The target is a resolvase/invertase-type recombinase catalytic domain-containing protein from Zetaproteobacteria.

Target sequence: MLRPAFTQHLADTLLAGKHVNLISPHGRGRRQTLLDLETLLDDVVVRKIDLKREQNKWQSWLEDTLILSVQVIVIIHNFDVYFRSTIELDLERLSQQNNLTFLCIVEHEITHNVYSVQSIILPL

Starting nanobody (VHH), numbered sequentially along the chain: EVQLVESGGGLVRAGGSLRLSCAASLRTFPGIVTVVGWFRQDPGKEREFVAAIQWGTGFTSYPDSVKGRFTISKDNARNAVYLQMNNLKPEDTAVYYCAVIEVERYGNERVTYWGQGTQVTVSS

A model of the two together, with the target as the first chain:
């Protein structure tokens, strides 16, 4: 595991139901840490979407992700590209559901979030 | 194959309580989230979700129709799940089914295993 203490803290935060914006500057090597994170998210459903590649599928993907009986960690890549869109408004509404927890991947800090969210910087 | 045995059904007056039990031969697999739940069904109608608990996390879910009246719980040592039903109403009359739901962490696939059902009858 590349960043074991950080990755465990991130997992504990998400499993506690706390929404996170992960600030991952370009070139910092987040891929291995996100793979390691998924090994720590045992017994939860993980759903992933890359808004750069898949924003046209957002509504159908969102409908497929809403599961009444399970805890879901939703990982949204390239979120800062689509900040202040209808996607952000959907997240505001859905952040009130106790079974959904968002991990939004950004390259730069977002300072005007519309829902309660914790910013965490990927360490070197 | 998962095996399920329900018990605890019966006849009760409105305002009364019942406790349903489900003994299940649960299994754990990497990449699968296990949920144990209760559904109910009147003849000729579709099954209705009643309560669920995620086995690993203990996360619980209820529809509004039973929230505050029904409580789901688990016993890890006995591989058992319980549904405490309080303040029962005539509309709670149904066959109650225990279900084990295995949900893929990354995919959309899930498999549901059903018990044989137990009758709950609430007289006015």
């Amino acid at each position: 595991m590349l960043r074991p203490a950080f990755t465990q803290h991130l997992a504990d935060t998400l499993l506690a139901g706390k929404h996170v914006n992960l600030i991952s500057p370009h070139g910092r090597g987040r891929r291995q840490t996100l793979l390691d994170l998924e090994t720590l998210l045992d017994d939860v459903v993980v759903r992933k979407i890359d808004l750069k590649r898949e924003q046209n599928k957002w509504q159908s993907w969102l409908e497929d992700t809403l599961i009444l009986s399970v805890q879901v960690i939703v990982i949204i890549h390239n979120f800062d590209v689509y900040f202040r869109s209808t996607i952000e408004l959907d997240l505001e509404r859905l952040s009130q559901q106790n079974n959904l927890t968002f991990l939004c991947i950004v390259e730069h800090e977002i300072t005007h979030n519309v829902y309660s969210v914790q910013s965490i910087i990927l360490p070197l | 194959e998962v095996q399920l045995v329900e018990s605890g059904g019966g006849l009760v007056r409105a305002g009364g309580s019942l406790r349903l039990s489900c003994a299940a031969s649960l299994r754990t697999f990497p990449g699968i989230v296990t949920v144990v739940g209760w559904f109910r069904q009147d003849p000729g109608k579709e099954r209705e979700f009643v309560a669920a608990i995620q086995w690993g996390t203990g996360f619980t879910s209820y529809p509004d129709s039973v929230k505050g009246r029904f409580t789901i719980s688990k016993d890890n040592a006995r591989n058992a799940v319980y549904l405490q039903m309080n303040n029962l109403k005539p509309e709670d009359t149904a066959v109650y089914y225990c279900a084990v739901i295995e949900v893929e962490r990354y995919g959309n696939e899930r498999v549901t295993y059903w018990g044989q059902g137990t009758q709950v009858t609430v007289s006015s």

Nothing was tested at the bench, so all structures and changes in binding are computed predictions.

## Trial 1: G56D

G56D, in CDR2, was predicted to destabilize the complex. The binder's Gly56 had only grazed target Asp43, and the variant could not be placed reliably. Repulsion between the two aspartates may have contributed.

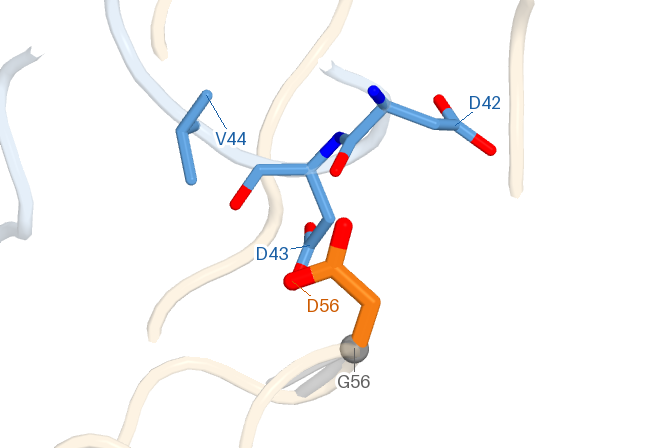
G56D laid onto the earlier design's pose, with the old side chain gray, the new one orange and target Asp42, Asp43 and Val44 blue. The close-ups each come from a single predicted structure, whose polar contacts are dashed; some don't hold up in repeat predictions, and the text doesn't count them.

## Trial 2: V33T

Predicted binding was weaker with V33T in CDR1. Val33 had rested against target Asp43, Val44 and Val45, where a loop runs into a strand, and the variant had no dependable pose. Threonine is about the size of valine, so its polar hydroxyl probably suited this partly hydrophobic patch poorly.

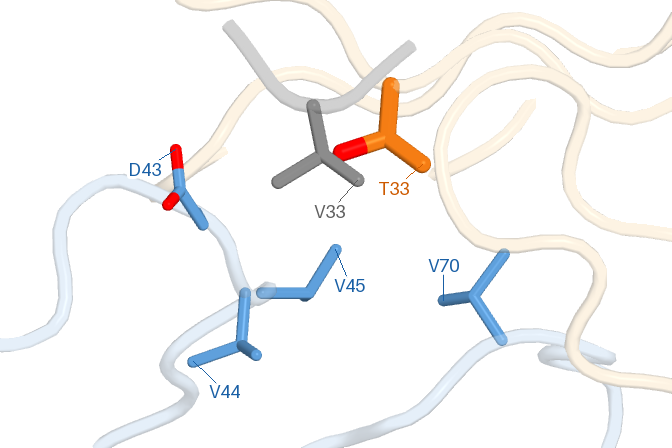
V33T beside target Asp43, Val44, Val45 and Val70.

## Trial 3: R105K

R105K, in CDR3, was predicted to stabilize the complex and became the baseline. Arg105 had hydrogen-bonded to the backbone of target Glu38, Leu41 and Val44, while its own backbone bonded to Val46 and Arg47. Lysine kept all but the Val44 bond and added packing against Val46, which may have outweighed that loss.

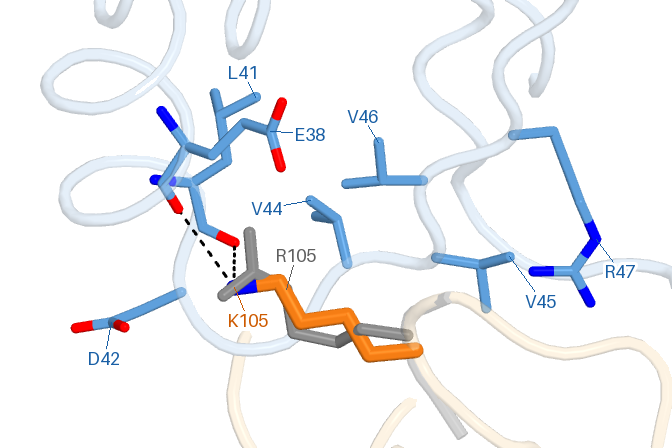
R105K among target Glu38, Leu41, Val44, Val46 and Arg47.

## Trial 4: Y106I

Y106I, next along CDR3, weakened predicted binding. Tyr106 had hydrogen-bonded to Glu38 on a target helix and lain against Val46 on the strand. No trustworthy pose emerged with isoleucine, whose side chain cannot make that hydrogen bond, a likely part of the cost.

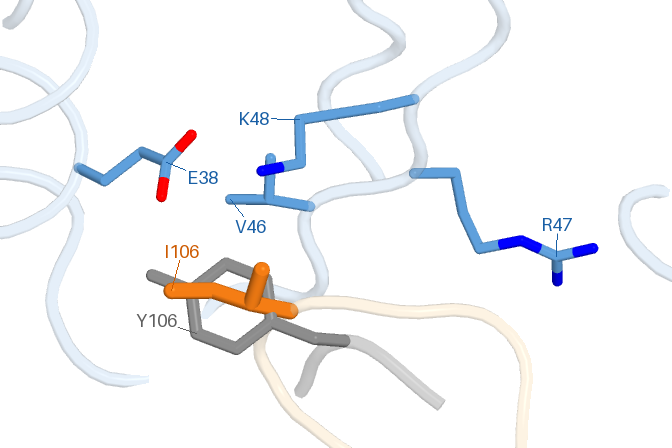
Y106I with target Glu38, Val46, Arg47 and Lys48.

## Trial 5: S61I

With S61I in CDR2, predicted binding was much stronger, and the edit was carried forward. Serine had scarcely reached target Ser69, whereas isoleucine packed against Ser69, Val70 and Asn99. Binder Ala52 also gained contact with Ser69, while binder Phe59 lost Asn99. The larger hydrophobic side chain seemed to fill space between the end of a target helix and a neighbouring loop.

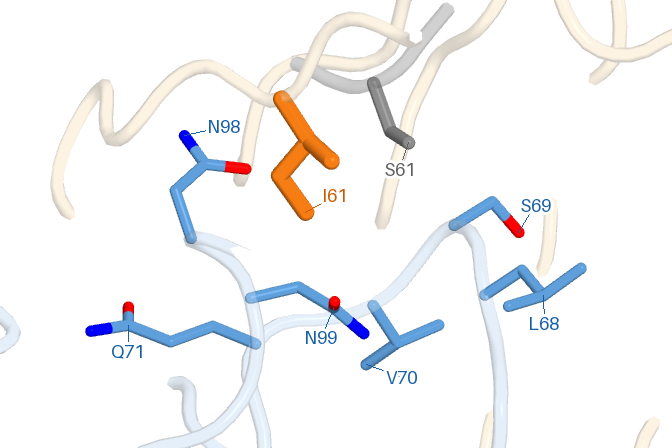
S61I near target Ser69, Val70, Gln71, Asn98 and Asn99.

## Trial 6: K105R

The reversion K105R was predicted to destabilize the complex greatly. Arginine made the same hydrogen bonds as lysine but lost the packing against target Val46, and it did not recover its earlier bond to Val44. Both residues are positive, so the preference probably reflected the fit of lysine's slimmer tip.

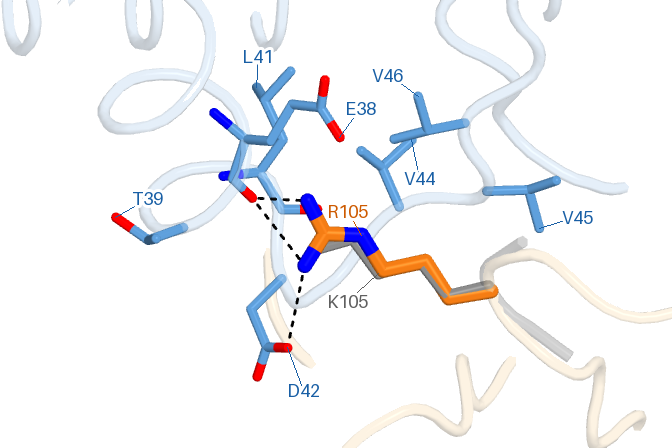
K105R among target Glu38, Leu41, Val44 and Val46.

## Trial 7: K105E

K105E made predicted binding far weaker. Lys105 had donated hydrogen bonds to the backbone of target Glu38 and Leu41, and the glutamate variant had no convincing pose. A carboxylate cannot donate to those carbonyls, and nearby target Glu38 and Asp42 may also have repelled it.

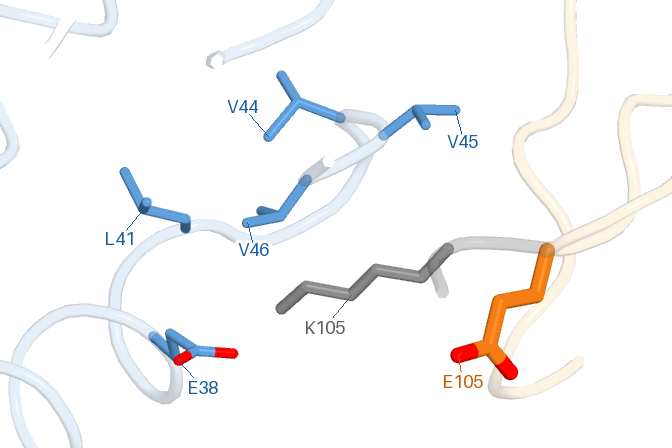
K105E with target Glu38, Leu41, Val44 and Val46.

## Trial 8: G56H

Back in CDR2, G56H was predicted to destabilize the complex severely. Histidine kept the backbone hydrogen bond that Gly56 made to target Asp43 in this baseline and added packing there. Elsewhere, binder Phe59 regained target Asn99 and binder Asn108 bonded to Arg47. However, binder Ala52 left target Ser69, and the backbone of binder Thr60 lost a bond to Asn98. The extra bulk may have shifted CDR2 unfavorably.

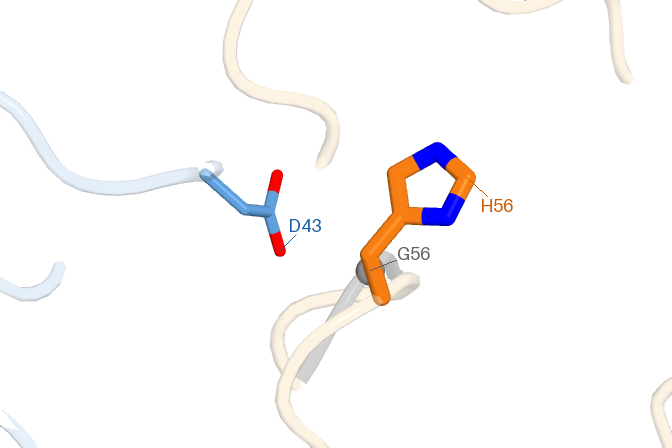
G56H next to target Asp43.

## Trial 9: V103I

Predicted binding was much weaker after V103I in CDR3. Isoleucine retained valine's contact with target Val45 and also reached Val70, while binder Gln54 and Phe59 gained packing against Val70 and Asn99, respectively. These added contacts did not explain the result.

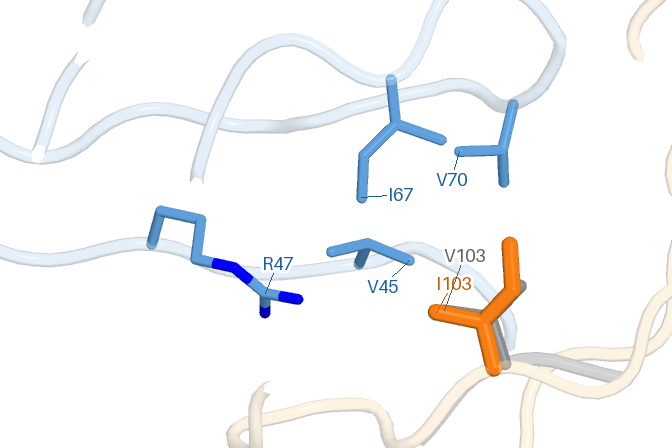
V103I facing target Val45, Arg47, Ile67 and Val70.

## Trial 10: R110N

R110N, also in CDR3, was predicted to destabilize the complex sharply. Arg110 had only brushed Ile67 on a target helix, yet the variant could not be positioned with confidence. Length or positive charge may have mattered, but so slight a contact left the cause unclear.

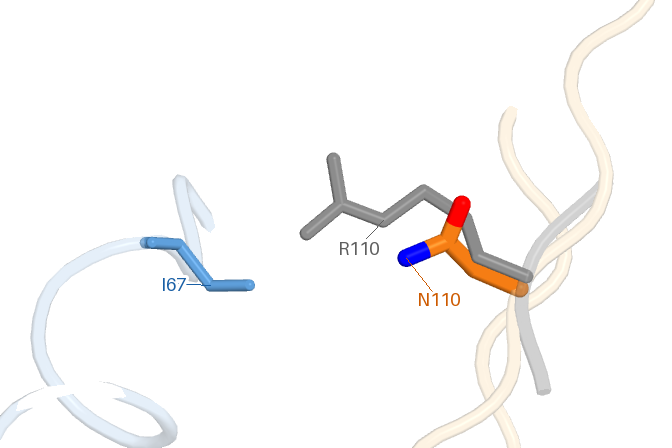
R110N near target Ile67.

## Trial 11: G56Q

G56Q gave far weaker predicted binding. Glutamine packed against target Asp43 but lost glycine's backbone hydrogen bond to it, and binder Ala52 again came away from Ser69. Binder Phe59 gained target Asn99, and Lys105 gained packing against Leu41 and a salt bridge to Asp42. As with histidine, a side chain here may have unsettled the rest of CDR2.

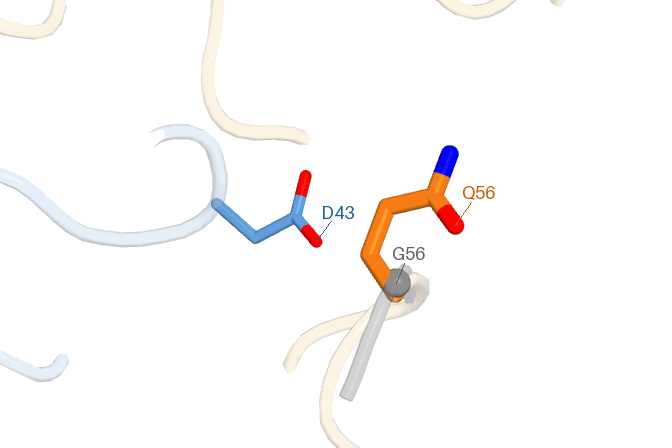
G56Q beside target Asp43.

## Trial 12: Q54F

The CDR2 edit Q54F was predicted to destabilize the complex by a wide margin. Gln54 had hydrogen-bonded to the backbone of target Asp43 and Gln71 and leaned on Gln71, linking two loops. The variant lacked a reliable pose, plausibly because a bulky phenyl ring could supply neither bond.

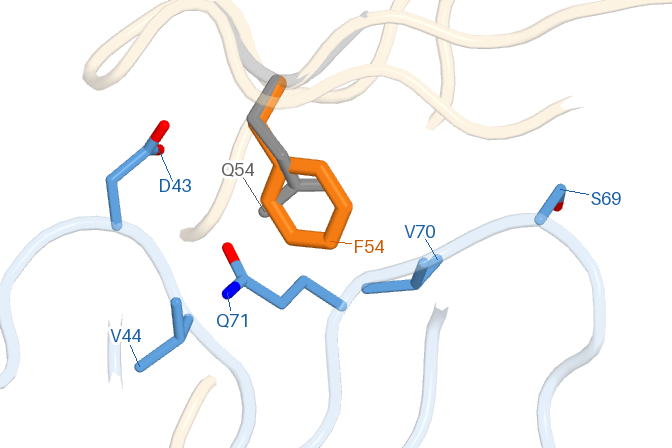
Q54F laid onto the earlier design's pose, with target Asp43, Val44, Val70 and Gln71.

## Trial 13: A52Y/I101L/K105R

Together, A52Y/I101L/K105R left predicted binding much weaker. In the baseline, CDR2's Ala52 packed against target Ser69, CDR3's Ile101 just reached it, and Lys105 engaged Glu38, Leu41, Val46 and Arg47. No credible pose was found for the variant. Tyrosine may have crowded Ser69, and K105R had already fared badly alone, but the loss could not be divided among the three.

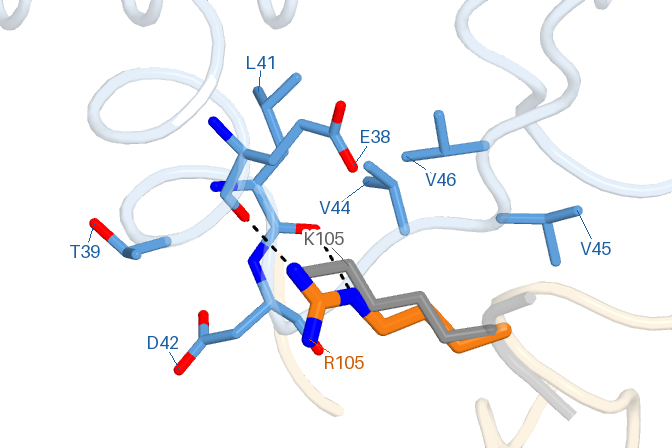
K105R, one of the three edits, with target Glu38, Leu41, Val44 and Val46.

## Trial 14: F59S

F59S, in CDR2, was predicted to destabilize the complex strongly. The Phe59 ring had lain across target loop residues Gln71 and Asn98, whereas serine hardly reached Gln71. The binder also lost the packing of Ala52 against Ser69 and of Lys105 against Val46, plus Thr60's backbone bond to Asn98. The ring may therefore have helped seat the wider interface.

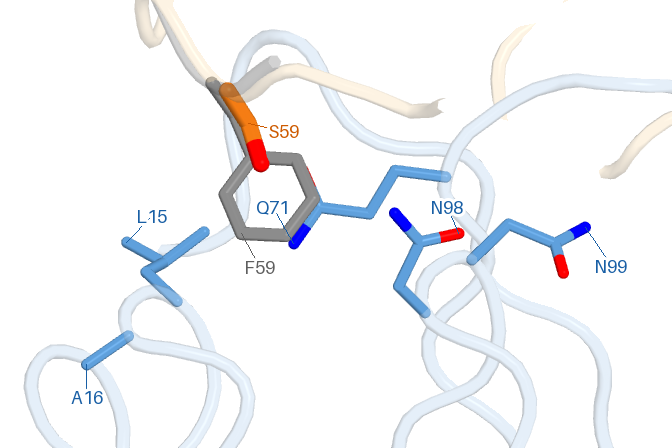
F59S near target Leu15, Gln71, Asn98 and Asn99.

## Trial 15: A52S/G56H/V111E

A52S/G56H/V111E made predicted binding much stronger, and all three edits entered the baseline. Ser52 kept alanine's packing against target Ser69 and added a hydrogen bond to its backbone. His56 packed against target Asp43 in place of glycine's backbone bond. Position 111, in CDR3, had no lasting target contact before or after.

Binder Val35 gained Ser69, and framework Phe39 met Thr65 and Leu66 on the same target helix. Meanwhile, binder Gln54 let go of Gln71, and Phe59 lost Asn98. The new serine bond is a tempting explanation, since G56H alone had hurt, but neither A52S nor V111E was tried separately, so the credit belongs to the combination.

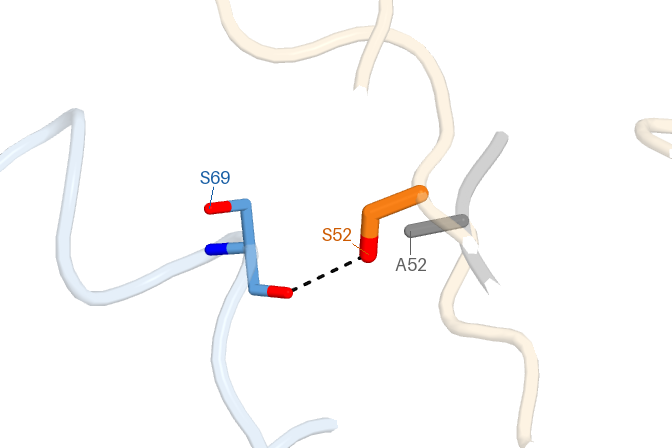
A52S, one of the three edits, beside target Ser69.

## Trial 16: I61Q

I61Q was predicted to destabilize the complex greatly. In this baseline, Ile61 packed against target Val70, Gln71, Asn98 and Asn99, and glutamine traded that for a hydrogen bond to the Ser69 backbone. Binder Val35 and Phe39 lost their new helix contacts, although Gln54 regained its bond to Gln71 and Phe59 returned to Asn98 and Asn99. A polar bond was apparently a poor substitute for hydrophobic packing here.

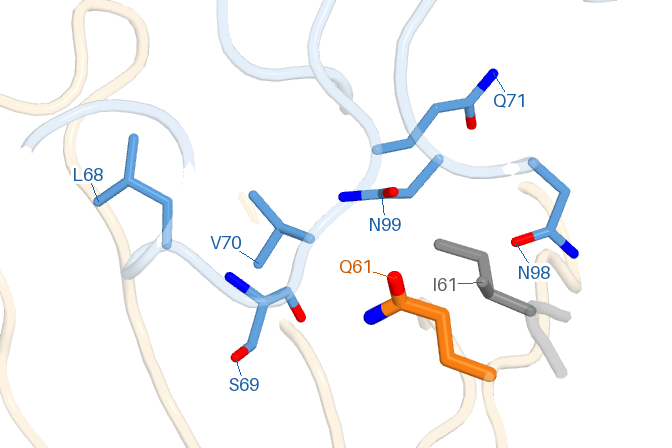
I61Q among target Ser69, Val70, Gln71, Asn98 and Asn99.

## Trial 17: I61S

Predicted binding was far weaker with the reversion I61S. Serine replaced isoleucine's packing with no steady contact. Binder Gln54 again recovered its bond to target Gln71, while Val35 lost Ser69 and Phe39 lost Thr65 and Leu66. Both polar replacements cost the same helix contacts, suggesting that Ile61 helped hold this face of the nanobody against the target.

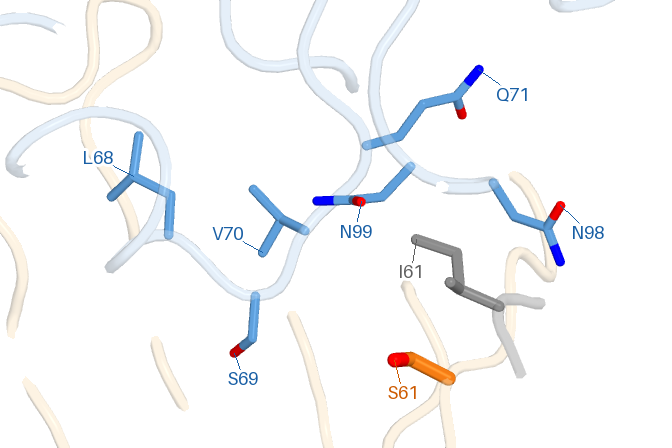
I61S with target Ser69, Val70, Gln71, Asn98 and Asn99.

## The overall best design

The best design came from trial 15 and carried A52S/G56H/S61I/R105K/V111E. Its predicted binding was much stronger than the starting nanobody's, and its interface was modelled with confidence.

Final sequence: EVQLVESGGGLVRAGGSLRLSCAASLRTFPGIVTVVGWFRQDPGKEREFVASIQWHTGFTIYPDSVKGRFTISKDNARNAVYLQMNNLKPEDTAVYYCAVIEVEKYGNERETYWGQGTQVTVSS

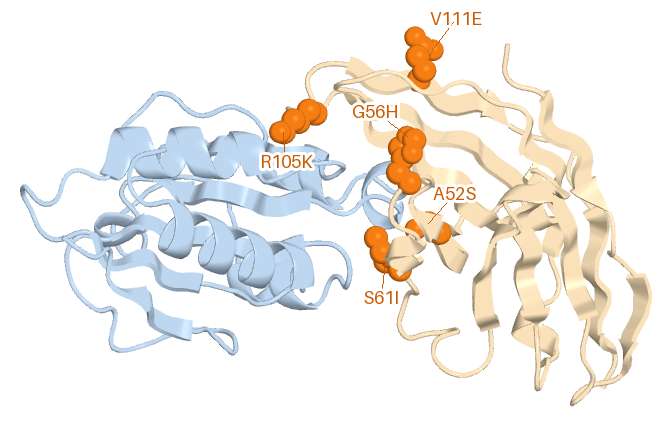
The whole final complex, with the target pale blue, the binder pale orange and the side chains that differ from the start as orange spheres.

## What this target wants from a binder

The predictions most clearly favor two binder residues, both checked by reversion: hydrophobic Ile61 against target Val70, Gln71, Asn98 and Asn99, and slender, positive Lys105 bonding to the backbone of Glu38 and Leu41. They also favor aromatic side chains at binder Phe59, against Gln71, and Tyr106, against Glu38 and Val46, with compact valines at binder positions 33 and 103 by target Val45. A small Ser52 bonding to target Ser69 is favored in company with His56 and Glu111.

In the final model, binder Phe39, Arg110, Thr112 and Trp114 gathered around target Leu66, and Arg110 formed a salt bridge with target Asp64. Of that group, only Arg110 was probed, and the predictions favor keeping it.

They argue against polar replacements at binder positions 33 and 61, arginine or glutamate at 105, isoleucine at 103, phenylalanine in place of Gln54, and removing the rings at 59 or 106. Replacing Gly56 on its own is also disfavored, as aspartate, histidine and glutamine each weakened predicted binding.